Changing a nanobody against a Bacillus cereus group acyl carrier protein

A surface that mixes exposed hydrocarbon with acidic and hydroxyl groups poses a chemical problem: a binder must fit its greasy side chains while making up for any water it strips from the polar ones. The target here, an acyl carrier protein from the Bacillus cereus group, presented such a surface, formed mostly by helices. All structures and outcomes below were computational predictions, and none was measured.

Target sequence: MKSISNINDTIQKFVVEIEPRNQLPLELNSNFIDDLWFDSLSFIALIVSIETEYDIEINPENLVLDEIKTIEDLSILIFNTLKEKE

Starting nanobody: QVQLQESGGGLVQAGGSLRLSCAASGRGFSLLVSGWFRQAPGTEREFVAAITWSGGRTYYADSVKGRFTISIDKAKNTVYLQMNSLKPEDTAVYYCAAYVTFSSGPEKEYWGQGTQVTVSS

Structure prediction before any mutation:
Amino acid sequence: MKSISNINDTIQKFVVEIEPRNQLPLELNSNFIDDLWFDSLSFIALIVSIETEYDIEINPENLVLDEIKTIEDLSILIFNTLKEKE
Amino acid sequence: QVQLQESGGGLVQAGGSLRLSCAASGRGFSLLVSGWFRQAPGTEREFVAAITWSGGRTYYADSVKGRFTISIDKAKNTVYLQMNSLKPEDTAVYYCAAYVTFSSGPEKEYWGQGTQVTVSS
């Protein structure tokens, strides 16, 4: 099982790849919209990159930007998704 | 690299329909996600719809759900926005955007020039 720390590191790498204005390290409470220069399209690009990395499909019902706002929020979602796959 | 060319905008009466197209061209790229945004004068650009290229999953703003449909044609590298039941508040410049990858380098976002959609009452 992937650790939350490993998932956090992976998310941060993709965030920088998708929006290079961001510089590592990033805080786990960084907000995608407010802090990381993301919009809806860049967030979807991040999800696609993560799905490819972990060979998973994230349930679209769980992908509401009003509820998944920060790196930590997304890490928890991914951790739980991987746990269900096992 | 990559050029996005929008077409299909125009003037339409309320209740009517339009279909927007956005063709991507260039070399050595793969499409990850494409979408549509719109901006009316004096407002911020707002998200309309997006679609993933590998899985075909779609995302819509609440204001357009049930009226607009996004789709792709992988053979033509083209994304479409079918707009039905159009309202005057849908009047805006519509922009196509896409995230693409190349064999090397970071992912890049590209934007089209915009196409005007005007919905008269």

Residues are numbered sequentially along each chain, not by an antibody scheme. In the starting model, binder L32 and V33 in CDR1, T52 and Y59 in CDR2, Y99 in CDR3 and framework F37 and F47 gathered around the target helix bearing S40, L41, I44, A45 and V48. Each trial was compared with the reference, meaning the best design so far.

Trial 1 changed V to K at position 33, A to V at position 50, T to D at position 52 and Y to D at position 59. The set was predicted to destabilize the complex greatly, and no reliable binding arrangement emerged. Binder V33 had rested against target L41, I44 and A45, T52 against V48, and Y59 against I44 and L63. Burying charges on this nonpolar surface was probably costly, although no single change could be blamed.

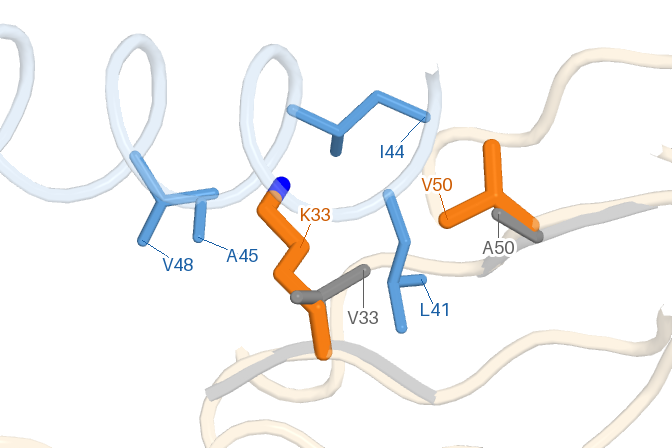
V to K at position 33 and A to V at position 50, laid onto the earlier pose, with old side chains gray, new ones orange and target L41, I44, A45 and V48 blue. In every panel, a dashed line is a polar contact in that particular model; the description keeps to bonds found in a majority of the models.

Trial 2 changed V to W at position 33 and was predicted to be strongly deleterious. The nanobody could no longer be placed with confidence. Tryptophan is hydrophobic too, but its rings probably exceeded the space that valine had filled among target L41, I44 and A45.

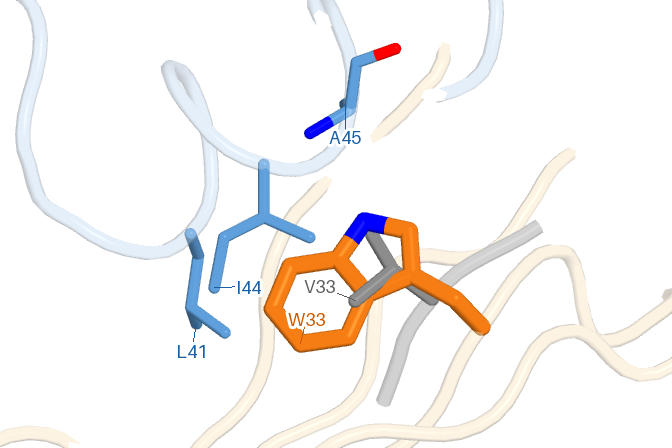
V to W at position 33, with target L41, I44 and A45.

In trial 3, R to I at position 57 in CDR2 was predicted to be neutral. Isoleucine kept the contact with target P60 but lost arginine's salt bridge to E51 and hydrogen bond to the I58 backbone. Those bonds apparently added little, perhaps because water competes well for such partners. The reference kept R57.

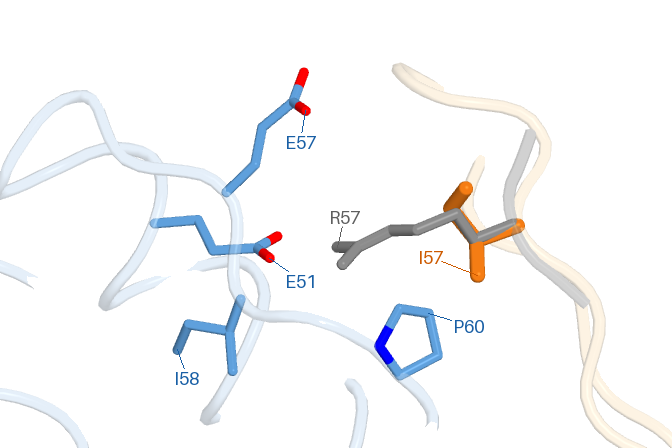
R to I at position 57, with target E51, E57, I58 and P60.

Trial 4 combined A to W at position 50, Y to F at position 59, Y to M at position 99 and E to P at position 109. A large destabilization was predicted, with no dependable pose. Binder A50 had only grazed target L41 and I44, while Y99 had covered I18, L41, S42 and A45. Tryptophan may have crowded the helix, or proline may have distorted CDR3, but the effects could not be separated.

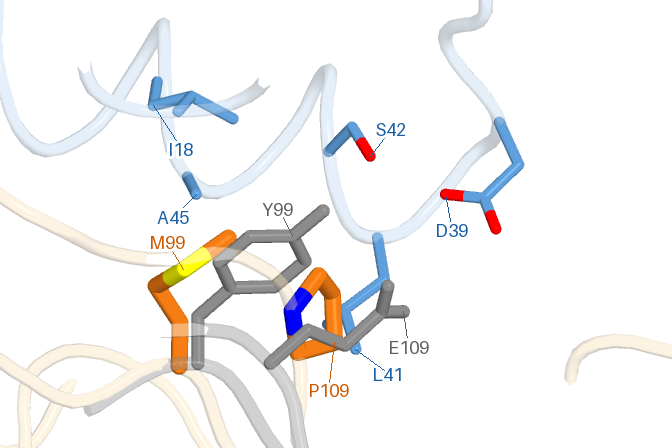
Y to M at position 99 and E to P at position 109, with target I18, D39, L41, S42 and A45.

Trial 5 changed S to K at position 54 and G to R at position 55, both in CDR2. The pair was predicted to stabilize the complex and entered the reference. Neither original residue had touched the target consistently, nor did K54, but R55 formed a salt bridge with target E57 and a hydrogen bond to the I56 backbone. Positive charge plausibly suited this acidic edge, though the credit belonged to the pair.

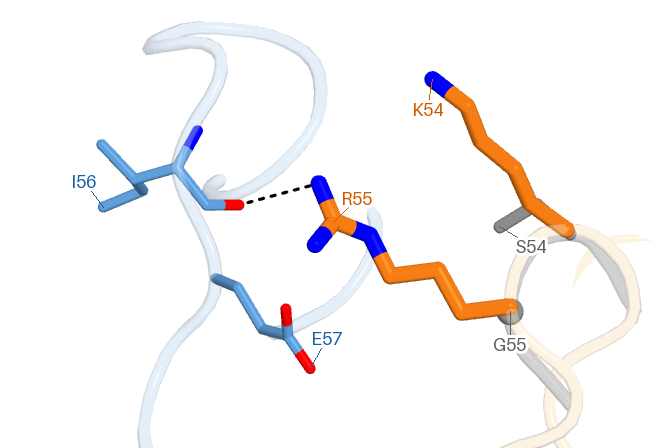
G to R at position 55 and S to K at position 54, with target I56 and E57.

Trial 6, Y to W at position 99, was predicted to be deleterious. Tryptophan met target I18, L41, S42 and A45 just as tyrosine had, so the contacts did not explain the loss.

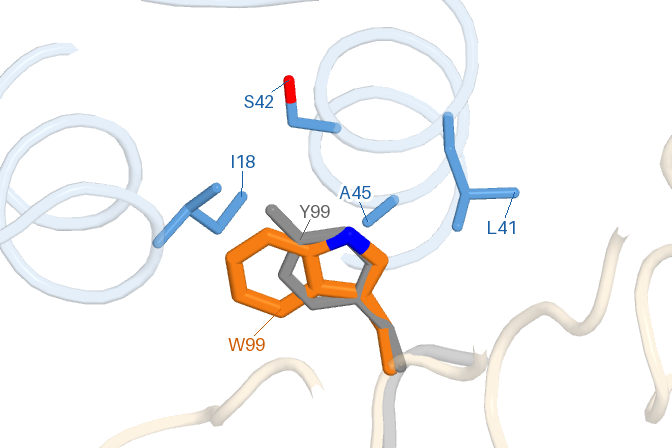
Y to W at position 99, with target I18, L41, S42 and A45.

Trial 7 changed Y to D at position 99, which was predicted to destabilize the complex. Aspartate still touched target L41 and A45 but no longer reached I18 or S42. New contacts from binder E107 to target I18 and binder E109 to target L41 did not compensate. A carboxylate beside nonpolar side chains was the likely liability.

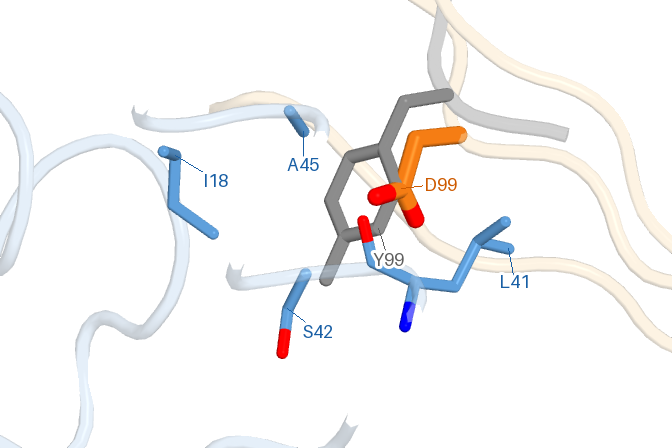
Y to D at position 99, with target I18, L41, S42 and A45.

Trial 8 repeated V to W at position 33 on the current reference, and the prediction was again strongly deleterious. Valine had nestled among target L41, I44, A45 and V48, whereas tryptophan yielded no trustworthy pose. The added CDR2 charges did not offset the presumed crowding.

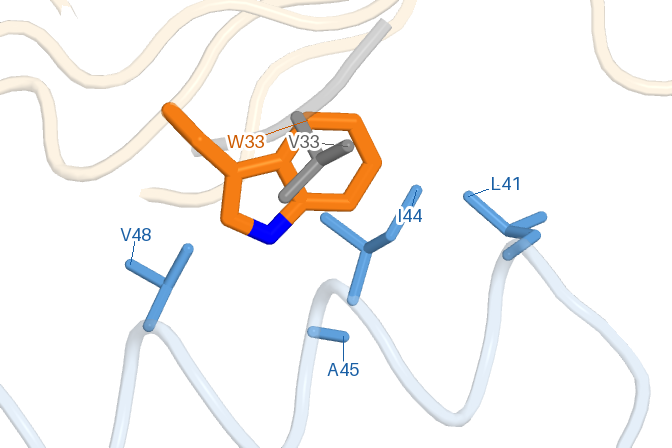
V to W at position 33, with target L41, I44, A45 and V48.

In trial 9, R to K at position 55 was predicted to leave stability about unchanged, and R55 stayed. Lysine lost the contacts with target I56 and E57, while binder L32 gained one with target A45. This suggested that the benefit in trial 5 owed more to general positive charge than to arginine's particular bonds.

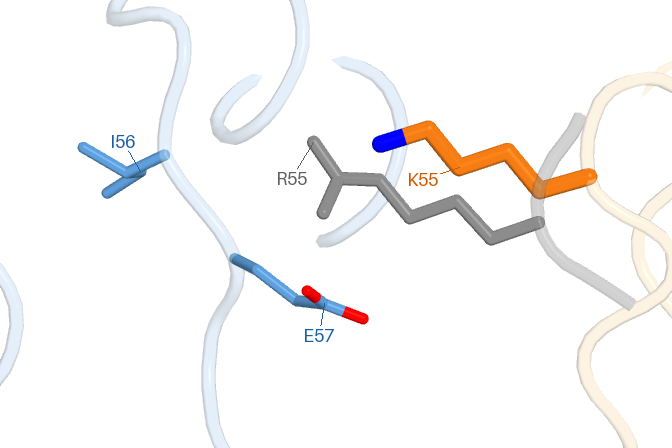
R to K at position 55, with target I56 and E57.

Trial 10 changed Y to V at position 99, was predicted to be neutral and was not adopted. Like aspartate, valine touched only target L41 and A45, with binder E107 reaching target I18. Similar contacts with different outcomes suggested that aspartate's charge, more than its small size, had been the trouble.

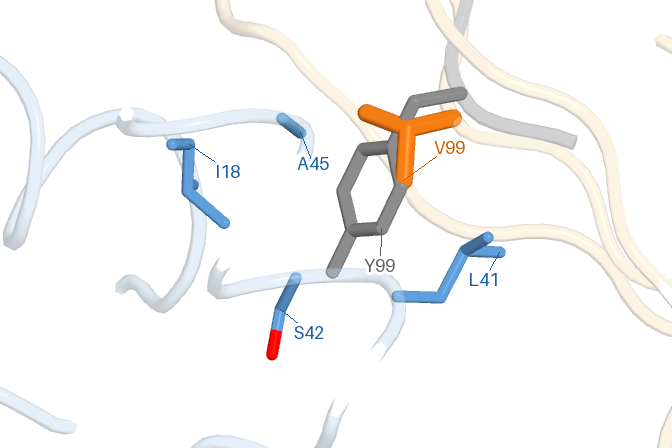
Y to V at position 99, with target I18, L41, S42 and A45.

Trial 11 paired V to I at position 33 with Y to D at position 99. Together they were predicted to destabilize the complex severely. Both original residues had lain against target L41 and A45, and the variant had no reliable placement. Since D99 alone had done less harm, even isoleucine's extra carbon may have been too much at position 33, at least in this combination.

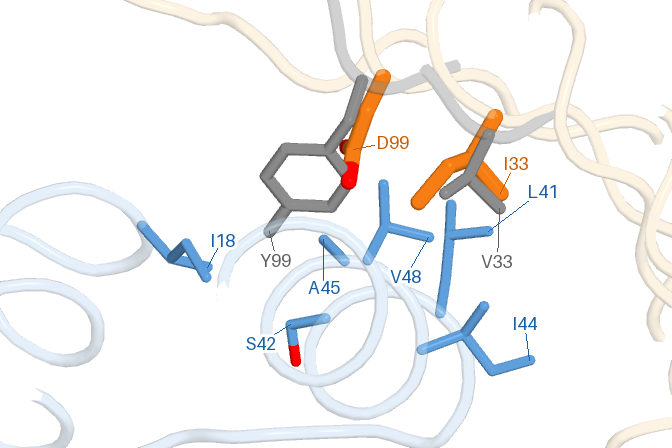
V to I at position 33 and Y to D at position 99, with target I18, L41, S42, I44, A45 and V48.

Trial 12 changed E to Y at position 109 in CDR3, which was predicted to be beneficial and was carried forward. Glutamate had sat near target D39, another negative charge. Tyrosine instead hydrogen-bonded to D39 and lay against both it and L41, probably turning repulsion into attraction. Binder Y99 also gained a hydrogen bond to target S42, and binder L32 a contact with target A45.

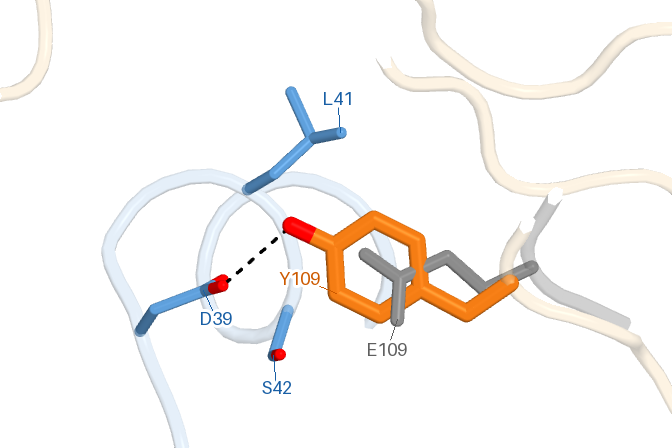
E to Y at position 109, with target D39, L41 and S42.

In trial 13, E to Y at position 107 was predicted to stabilize the complex, and it joined the reference. This CDR3 glutamate had merely brushed target E17, I18 and S49. Tyrosine settled against I18 and hydrogen-bonded to S49. A ring tipped with a hydroxyl plausibly matched this mixed patch, and removing an acid near target E17 may also have helped.

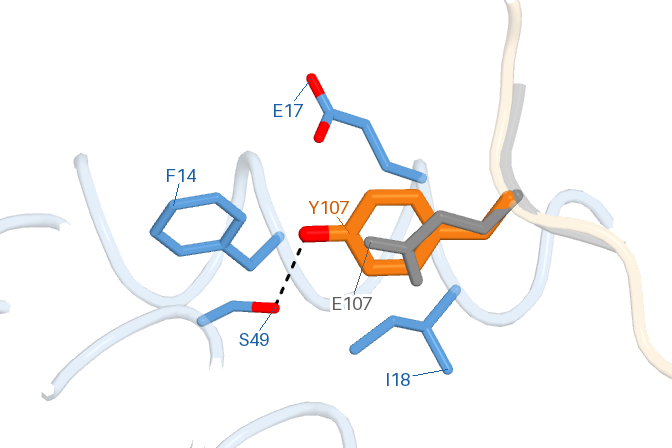
E to Y at position 107, with target F14, E17, I18 and S49.

Trial 14 changed S to T at position 34, R to T at position 57, Y to V at position 99 and P to S at position 106. The combination was predicted to be beneficial and became the reference. Binder T57 kept target P60 but gave up arginine's bonds to E51, E57 and I58, while binder R55 picked up a salt bridge to target E51. Binder V99 retained only target L41 and A45. Position 34 in CDR1 still just skimmed target L41, and position 106 in CDR3 still made no lasting contact. The contacts did not readily explain the gain, and no change could be credited alone.

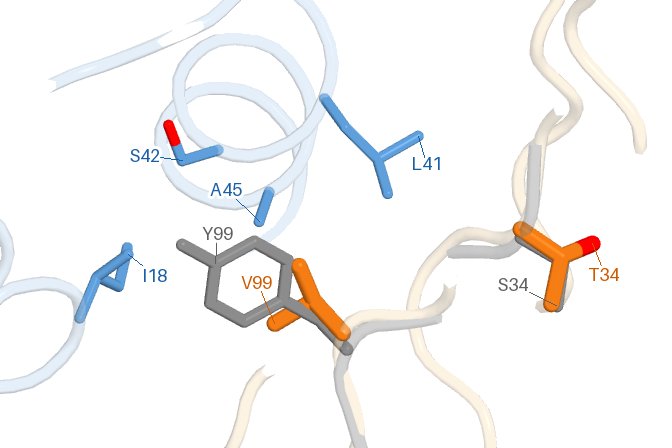
Y to V at position 99 and S to T at position 34, with target I18, L41, S42 and A45.

Trial 15 changed G to A at position 35, A to L at position 50, T to I at position 52 and Y to E at position 59. The set was predicted to be strongly deleterious. The nanobody shifted, bringing L50 against target L63 and taking position 52 off target V48. Where binder Y59 had met target I44 and P60, E59 lay beside P60 and the acidic E61. Binder V33 gained target V48 but lost L41 and A45, and binder L32 also lost A45. New contacts elsewhere apparently could not replace the fit on the central helix.

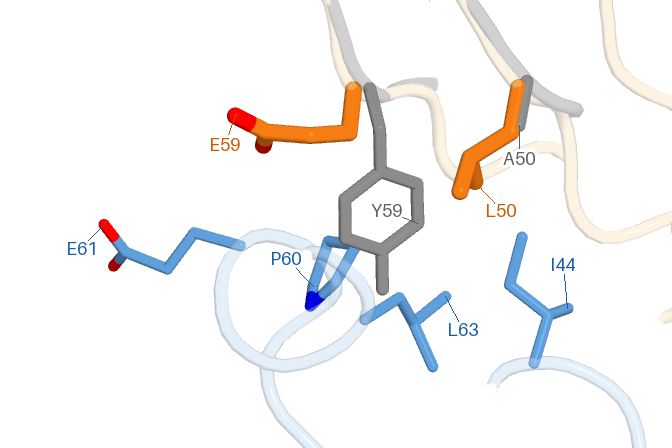
Y to E at position 59 and A to L at position 50, with the old binder laid onto the new pose beside target I44, P60, E61 and L63.

Trial 16 changed V to H at position 99 and Y to Q at position 107. The predicted effect was neutral, so the reference stood. Histidine kept target L41 and A45 and added a hydrogen bond to S42. Glutamine kept target I18 but lost the E17 contact and the hydrogen bond to S49. A gain may have cancelled a loss, or both may have been small.

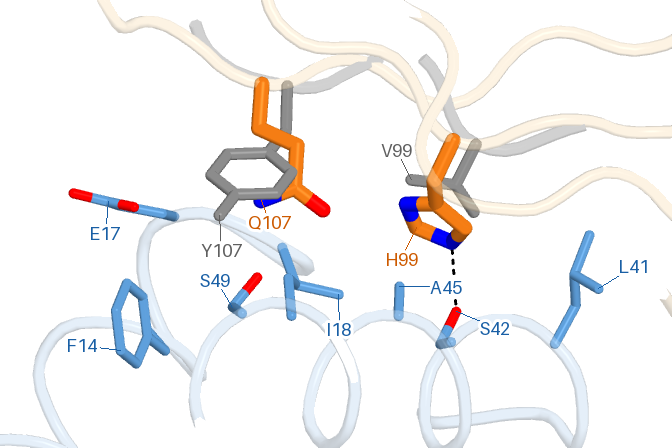
V to H at position 99 and Y to Q at position 107, with target F14, E17, I18, L41, S42, A45 and S49.

The best design was therefore that of trial 14, carrying T34, K54, R55, T57, V99, S106, Y107 and Y109. It was predicted to form a far more stable complex than the starting nanobody, and its interface was modelled with confidence.

Final nanobody: QVQLQESGGGLVQAGGSLRLSCAASGRGFSLLVTGWFRQAPGTEREFVAAITWKRGTTYYADSVKGRFTISIDKAKNTVYLQMNSLKPEDTAVYYCAAVVTFSSGSYKYYWGQGTQVTVSS

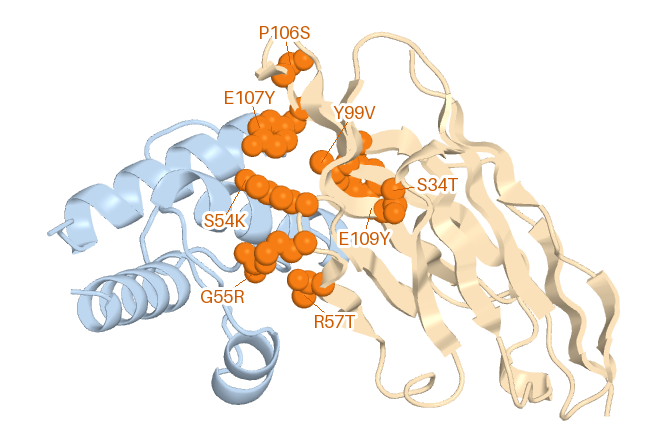
The whole final complex, with the target pale blue, the binder pale orange and side chains that differ from the start as orange spheres.

Overall, the predictions favored a compact, uncharged surface over target L41, I44, A45 and V48. Binder V33 sat at its heart, supported by L32, F37, T52 and Y59, with F47 against target S40. Position 99 accepted tyrosine or valine, and histidine alongside Q107. Around this core, they favored tyrosine over glutamate at binder positions 107 and 109, and positive charge at positions 54 and 55, with R55 facing target E51 and E57. Position 57 did not need arginine. They argued against enlarging V33, placing tryptophan or aspartate at position 99, leaving acids beside target acids, and combining a larger residue at position 50 with other changes around the core.